# A nanobody against the putative esterase Rv1847

Target, the bacterial putative esterase Rv1847: MQPSPDSPAPLNVTVPFDSELGLQFTELGPDGARAQLDVRPKLLQLTGVVHGGVYCAMIESIASMAAFAWLNSHGEGGSVVGVNNNTDFVRSISSGMVYGTAEPLHRGRRQQLWLVTITDDTDRVVARGQVRLQNLEARP

Starting nanobody (VHH): EVQLQASGGGLVQAGGSLRLSCAASRSIDDSLMYGWYRQAPGKQRELVASIFILGTTYYPDSVKGRFAISRDNAENTVYLQMNSLKPEDTAVYYCNTYGPDFEPFWGQGTQVTVSS

Computed backbone of the complex, before any changes:
Amino acid sequence: MQPSPDSPAPLNVTVPFDSELGLQFTELGPDGARAQLDVRPKLLQLTGVVHGGVYCAMIESIASMAAFAWLNSHGEGGSVVGVNNNTDFVRSISSGMVYGTAEPLHRGRRQQLWLVTITDDTDRVVARGQVRLQNLEARP
Amino acid sequence: EVQLQASGGGLVQAGGSLRLSCAASRSIDDSLMYGWYRQAPGKQRELVASIFILGTTYYPDSVKGRFAISRDNAENTVYLQMNSLKPEDTAVYYCNTYGPDFEPFWGQGTQVTVSS
Repeated sequence: MQPSPDSPAPLNVTVPFDSELGLQFTELGPDGARAQLDVRPKLLQLTGVVHGGVYCAMIESIASMAAFAWLNSHGEGGSVVGVNNNTDFVRSISSGMVYGTAEPLHRGRRQQLWLVTITDDTDRVVARGQVRLQNLEARP
Repeated sequence: EVQLQASGGGLVQAGGSLRLSCAASRSIDDSLMYGWYRQAPGKQRELVASIFILGTTYYPDSVKGRFAISRDNAENTVYLQMNSLKPEDTAVYYCNTYGPDFEPFWGQGTQVTVSS
């Protein structure tokens, strides 16, 4: 698959909270999503490392976008809503870029489960989480 | 809130082509996707093409290779090029989009009729 000449360049999706975090999606499709975020000083917690809540928010958004894309590549389409986020924090960092990748664990008619892995510039895992999402019917 | 207007439907002979247009009432820089759906009488609405914000497209097997979705960001318009049309493509065609909070916006439909 190649993007058409009229495809938009990678963009910040203007979701208020994602925009405040600086989350930028670089890939969005039915089999996954990728995003990146530049660690800025205002994302740090008291001791100078990235606040764990930042990773929770990244993981939630990346999983939700991937789940949405999958749901809207199949007959009825619709919306998704997160119903559980279980995130482990693996490595502390204080600067640089972090990258998130969503991989599907289960894509059912009513619910989806996605694994999101957050890595740093050296491809080391910084955080990893599972998000369960409820599919909602497309409304006319 | 965005309003969508689908147009370009009509009557065409089997094997012919049509191009549908879906014009948005304003720019949506944060639209997650645009989709084209169709609904034949007595059937459920089905997705026939989608284009995601970063350019990935999807088509079900029933139209893959015959339909192509594209967008013109300058005109805030999404197109559906339908080639090699078959009588089973007869339906009302709708476009939609989803905002960043996954809220859907639907356009009014346009009738496509394919005669043998």

The site centered on a target helix bearing Ser64, Met65, Phe68, Ala69, Asn72 and Ser73. Around it lay strand residues 25–29 and 79–80, and loop residues including Leu11, Pro30, His74 and Gly78. All three CDR loops of the binder met this surface, as did part of its framework.

All structures and binding outcomes here were computed from models of the complex, not measured. Numbering runs sequentially along each chain and follows no antibody scheme. Each round changed the running best binder and was judged against it.

## Round 1: p.Ser31Phe and p.Gly99Leu

Ser31 in CDR1 became phenylalanine and Gly99 in CDR3 became leucine; neither had touched the target consistently. The pair was predicted to improve binding and was carried forward. The new residues also lacked lasting contacts, so the gain was unexplained and could not be assigned to either.

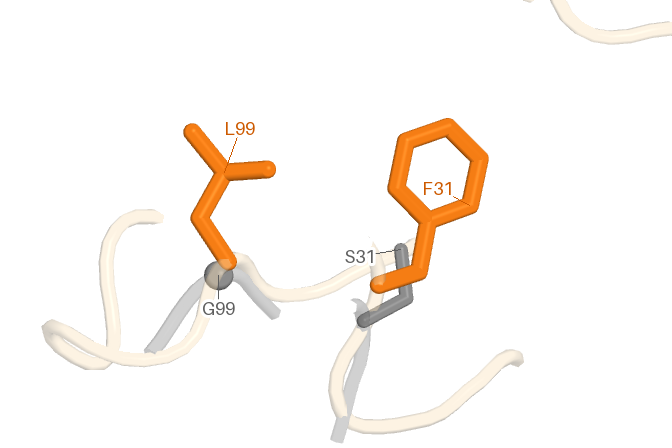
The changes p.Ser31Phe and p.Gly99Leu appear with old side chains gray and new ones orange, while target residues, blue in other close-ups, are too distant to draw. In every panel, a dashed line is a polar contact in that particular model; the text counts only contacts that most of the models share.

## Round 2: p.Phe52Thr

Threonine replaced CDR2 Phe52, which had rested against target Leu28 and Ala69. Affinity was expected to fall sharply, and phenylalanine stayed. No reliable bound arrangement emerged; a small polar side chain probably left this hydrophobic patch unfilled.

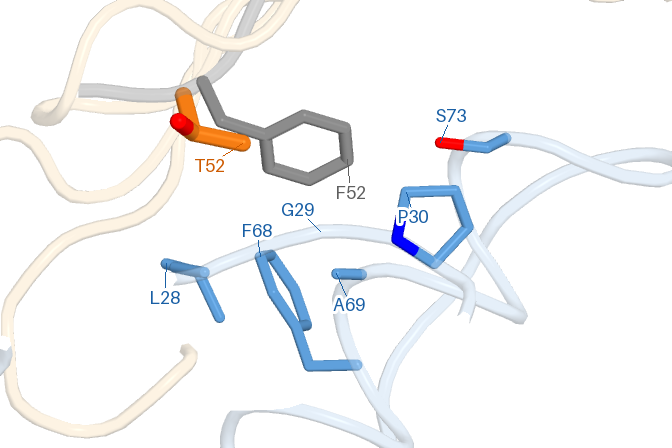
Target Leu28, Phe68 and Ala69 are drawn around p.Phe52Thr.

## Round 3: p.Asp29Ser

Asp29 in CDR1, which lay against target Ala9, became serine. The change was predicted to be harmless but offered no advantage and was not kept. The Ala9 contact disappeared, as did that between binder Thr56 and target Gly29, suggesting that neither contributed much.

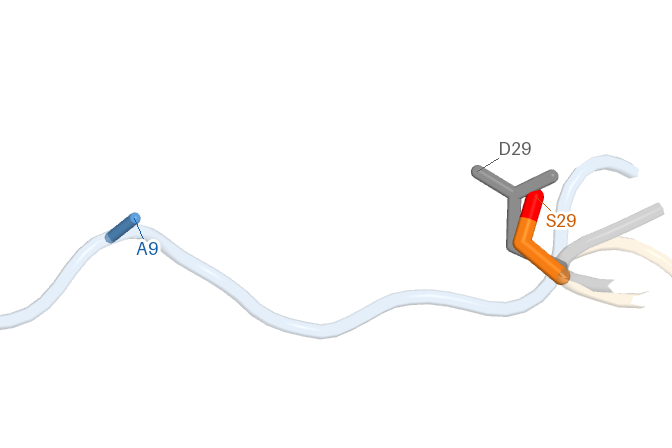
Target Ala9 is shown beside p.Asp29Ser.

## Round 4: p.Leu32Phe

Leu32 in CDR1, nestled among target Val13, Met65 and Phe68, became phenylalanine. This was predicted to impair binding severely, so leucine remained. The variant could not be placed with confidence, perhaps because a rigid ring was too large for the space.

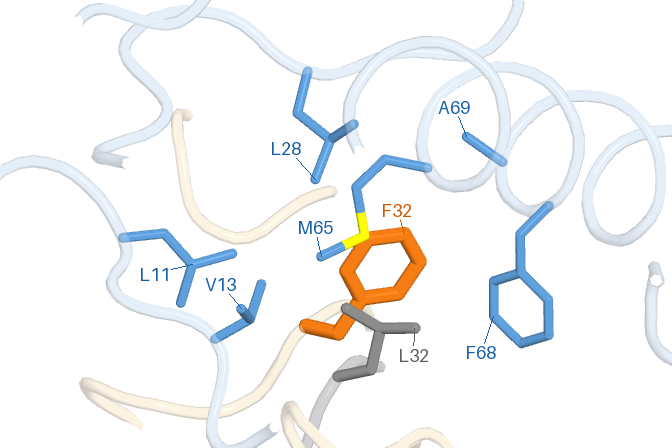
The view shows p.Leu32Phe with target Val13, Met65 and Phe68.

## Round 5: p.Phe102Val

Valine replaced CDR3 Phe102, which had bridged Ser64, Met65 and Phe68 on the target helix and Ser79 and Val80 on its strand. The variant was expected to be a far weaker binder and was dropped. Its binding mode was uncertain; valine was probably too short to span both elements.

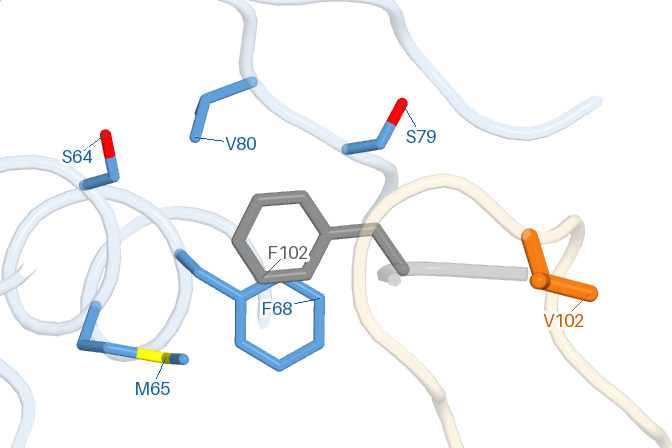
Target Ser64, Met65, Phe68, Ser79 and Val80 frame p.Phe102Val.

## Round 6: p.Asp29Phe

Binder Asp29, the neighbor of target Ala9, became phenylalanine. The change was expected to reduce affinity and was set aside. The ring still touched Ala9, but target Asn72 lost its packing and hydrogen bond with binder Tyr98, engaging binder Leu47, Ser50 and Phe52 instead. Added bulk may have shifted the interface unfavorably.

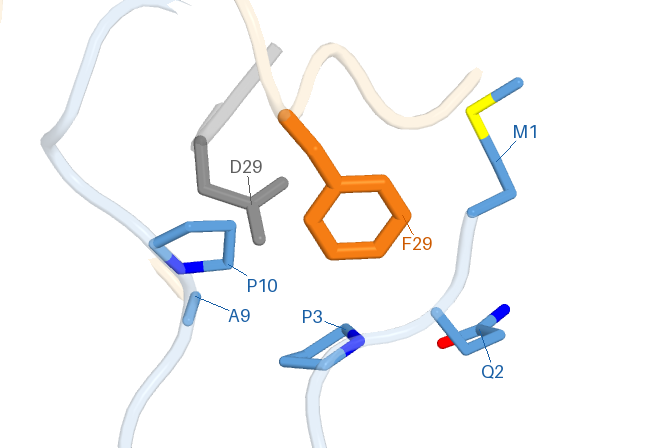
The change p.Asp29Phe appears with target Pro3, Ala9 and Pro10.

## Round 7: p.Met33Ile and p.Tyr58Ile

Isoleucine replaced both Met33 in CDR1 and Tyr58 in CDR2. The methionine had touched target Phe68 and Asn72; the tyrosine had met target Ser73 and His74, hydrogen-bonding to the Ser73 backbone. The pair was predicted to be very harmful and was discarded. No dependable complex was obtained. Branching near the backbone may have fitted poorly, though neither change could be singled out.

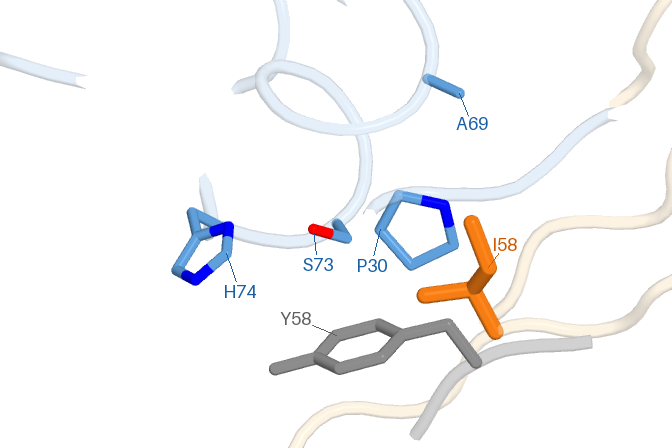
Target Pro30, Ala69, Ser73 and His74 accompany p.Tyr58Ile.

## Round 8: p.Tyr58Phe

Binder Tyr58, lying on target Ser73 and His74 and bonded to the Ser73 backbone, became phenylalanine. Predicted binding was essentially unchanged, and tyrosine was retained. Only the Ser73 packing survived, implying that the hydrogen bond was worth little.

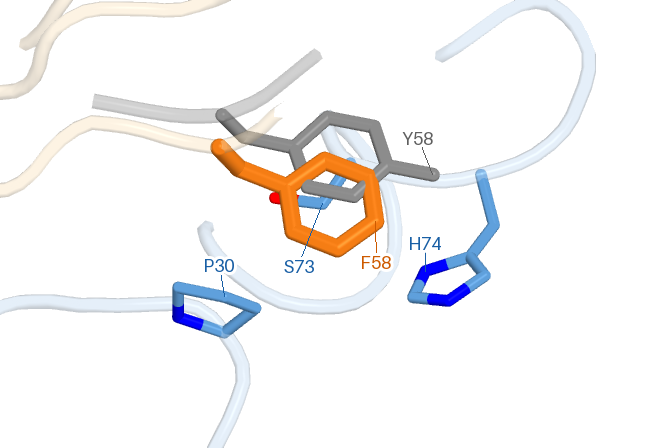
The close-up shows p.Tyr58Phe near target Pro30, Ser73 and His74.

## Round 9: p.Ile28Thr

Ile28 in CDR1, which had no persistent target partner, became threonine. This was expected to enhance affinity and joined the running best. Threonine found no regular partner either, so contacts did not explain the benefit.

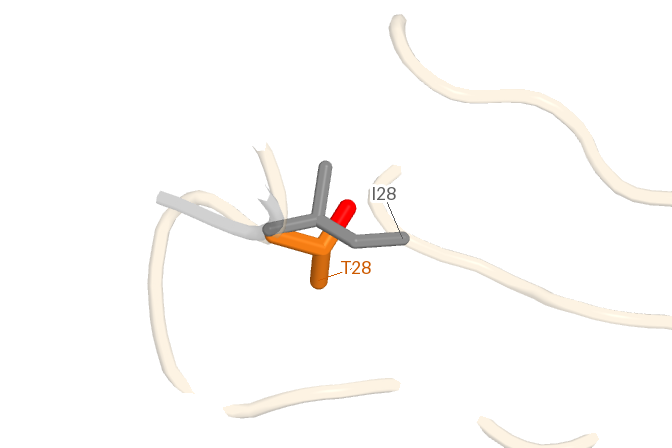
The change p.Ile28Thr appears with no target residue near enough to draw.

## Round 10: p.Asp30Met and p.Phe52Met

Methionine replaced binder Asp30, which had grazed target Thr14, and binder Phe52, which had touched target Ala69. Together they were predicted to impair binding, and neither was kept. Met30 spread along target residues 11–14 and Met52 reached target Ala69 and Asn72, while binder Tyr98 lost its hold on Asn72. The extra packing apparently did not offset the losses, whichever change caused them.

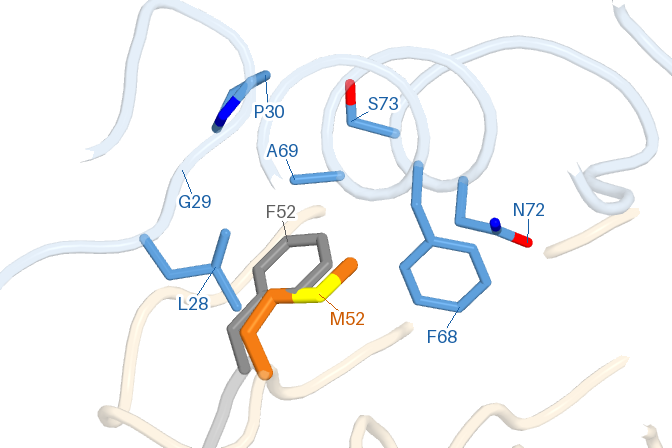
Target Leu28, Ala69 and Asn72 are drawn with p.Phe52Met.

## Round 11: p.Thr56Ile and p.Tyr58Asn

In CDR2, Thr56 became isoleucine and Tyr58 asparagine. The threonine had hydrogen-bonded to the target Leu28 backbone and touched Gly29; the tyrosine had covered target Ser73 and His74. A weaker binder was expected, leaving the running best unchanged. Ile56 merely leaned on Leu28, and Asn58 met target Pro30 and Ser73. The lost hydrogen bond was a plausible cost, but was not isolated.

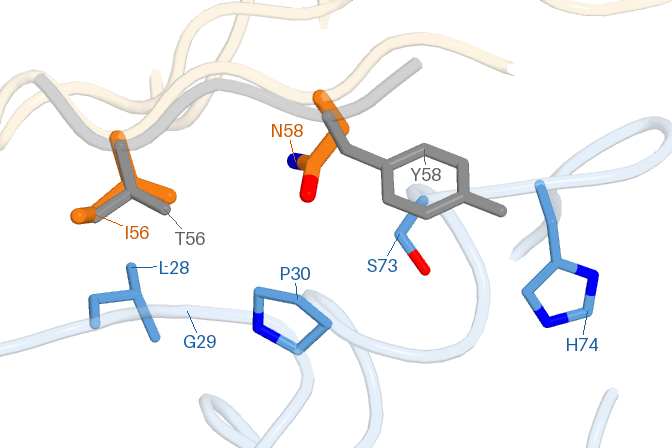
The changes p.Thr56Ile and p.Tyr58Asn appear with target Leu28, Gly29, Pro30 and Ser73.

## Round 12: p.Leu32Ile

Binder Leu32, in contact with target Met65 and Phe68, became its isomer isoleucine. The change was predicted to be harmful and was not adopted. Both contacts persisted. Taken with the phenylalanine variant, this suggested that shape mattered here beyond hydrophobicity.

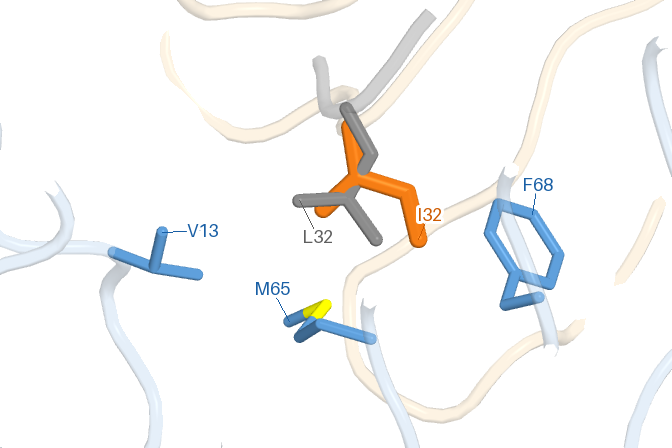
Target Val13, Met65 and Phe68 surround p.Leu32Ile.

## Round 13: p.Tyr98Glu

Glutamate replaced CDR3 Tyr98, which had lain against target Phe68, Asn72 and Gly78, hydrogen-bonding to Asn72 and the Gly78 backbone. This was expected to reduce affinity greatly, and tyrosine stayed. The modeled complex was unreliable. Trading a ring for a charge beside Phe68 probably sacrificed packing and made shedding water costly.

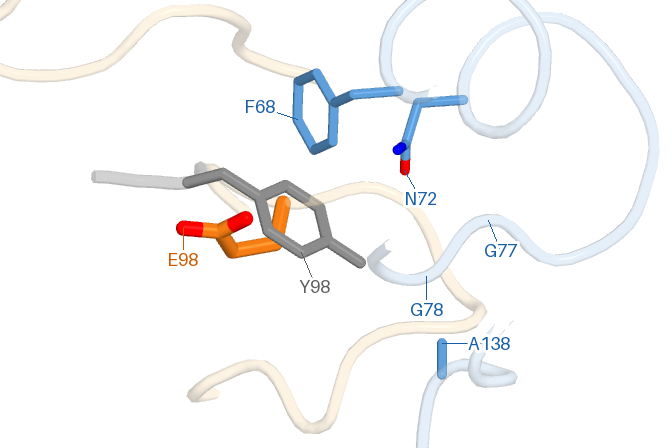
The p.Tyr98Glu variant is overlaid on the earlier design's pose, with target Phe68, Asn72 and Gly78.

## Round 14: p.Tyr98His

Binder Tyr98, partner to target Phe68, Asn72 and Gly78, next became histidine. The variant was expected to bind more weakly and was dropped. Histidine preserved the Phe68 and Asn72 interactions, including the Asn72 hydrogen bond, but lost Gly78 entirely. A shorter polar ring seemed to do only part of tyrosine's job.

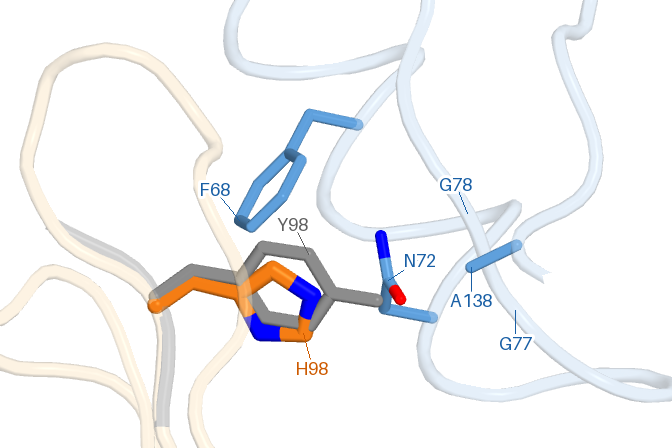
Target Phe68, Asn72 and Gly78 are shown around p.Tyr98His.

## Round 15: p.Tyr58Lys

Lysine replaced binder Tyr58, which had rested on target Ser73 and His74. It was predicted to impair binding and was not retained. Lys58 touched target Pro30 and Ser73; confining a flexible, charged chain there may have been costly.

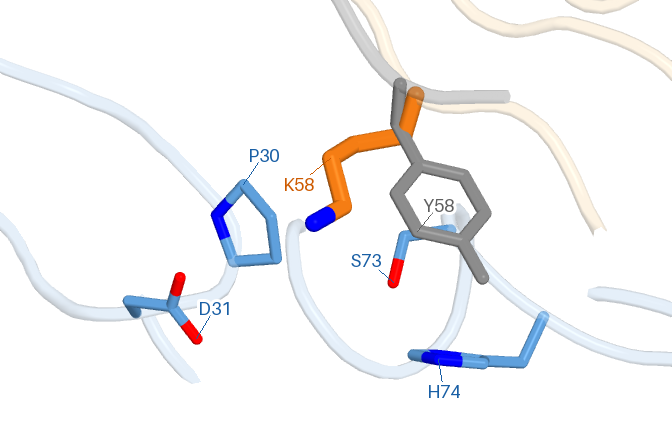
The view shows p.Tyr58Lys with target Pro30, Asp31, Ser73 and His74.

## Round 16: p.Ser50Arg

Ser50 in CDR2, only brushing target Asn72 and Ser73, became arginine. A much weaker binder was expected, so serine remained. No convincing bound orientation was found, probably because arginine lacked room so close to the helix.

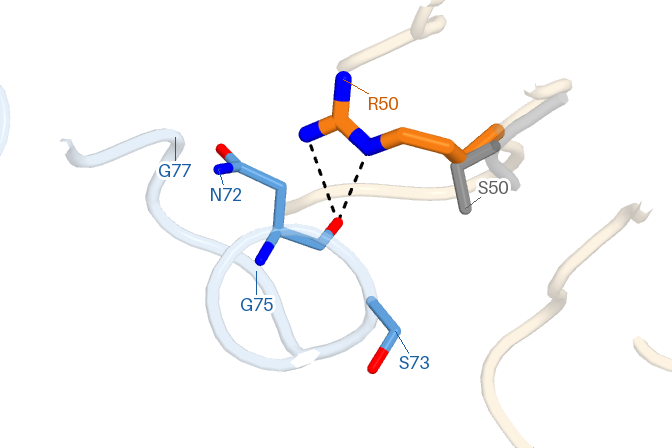
Target Asn72, Ser73, Gly75 and Gly77 accompany p.Ser50Arg.

## Round 17: p.Leu54Met

Leu54 in CDR2, lying across target Phe25, Thr26 and Glu27, became methionine. The change was expected to reduce affinity and was discarded. Met54 met target Leu11, Glu27 and Leu28, while binder Ile53 lost Leu11 and binder Thr56 lost its Leu28 hydrogen bond and Gly29 contact. The longer chain may have unseated CDR2 from the strand.

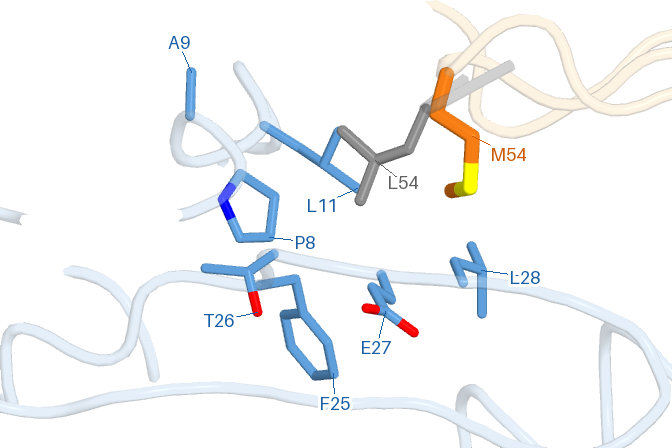
The change p.Leu54Met appears with target Leu11 and Phe25 through Leu28.

## Round 18: p.Tyr58Thr

Threonine replaced binder Tyr58, which had lain against target Ser73 and His74. The change was predicted to be helpful and was kept. Thr58 touched target Pro30 and Ser73. Elsewhere, binder Ser50 gained a hydrogen bond to the target Asn72 backbone, and binder Asp30 and Leu47 settled against target Thr14 and His74, respectively. Asparagine and lysine had also reached Pro30, so that contact alone was no explanation; compact threonine perhaps let its neighbors seat better.

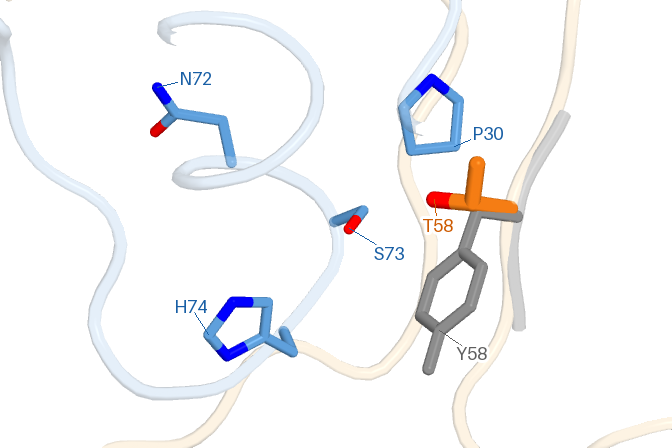
Target Pro30, Asn72, Ser73 and His74 frame p.Tyr58Thr.

## The final design

The overall best combined p.Ile28Thr, p.Ser31Phe, p.Tyr58Thr and p.Gly99Leu, and was expected to be a far stronger binder than the starting nanobody.

Final sequence: EVQLQASGGGLVQAGGSLRLSCAASRSTDDFLMYGWYRQAPGKQRELVASIFILGTTTYPDSVKGRFAISRDNAENTVYLQMNSLKPEDTAVYYCNTYLPDFEPFWGQGTQVTVSS

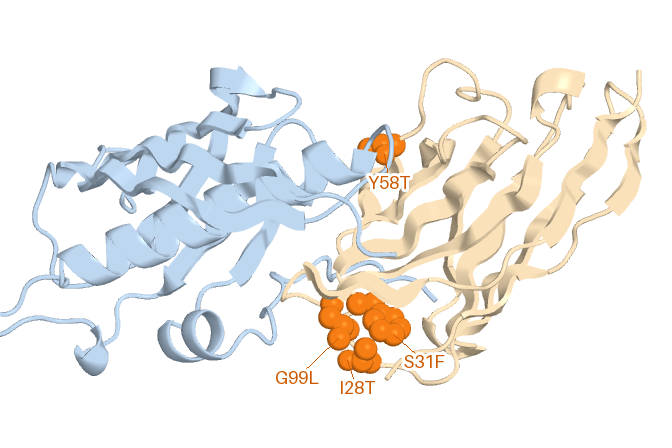
The final complex shows the target in pale blue and the binder in pale orange, with side chains that differ from the start as orange spheres.

## What the target wants from a binder

The predictions favored closely fitted hydrophobic groups around the target helix: leucine at binder position 32, phenylalanine at 52 and 102, and tyrosine at 98, whose length and hydroxyl appeared to link target Phe68, Asn72 and Gly78. Along the target strand, they favored binder Leu54 and, less certainly, a hydrogen-bonding Thr56. Near target Ser73, they preferred small hydroxyl-bearing residues, binder Ser50 and Thr58. Binder Thr28 and the Phe31–Leu99 pair were favored without lasting target contact.

The predictions argued against shrinking the aromatic residues at binder positions 52, 98 and 102, reshaping either leucine at 32 or 54, adding a ring at 29, or introducing the charged residues tried at 50, 58 and 98. Fit appeared to count for more than added contact.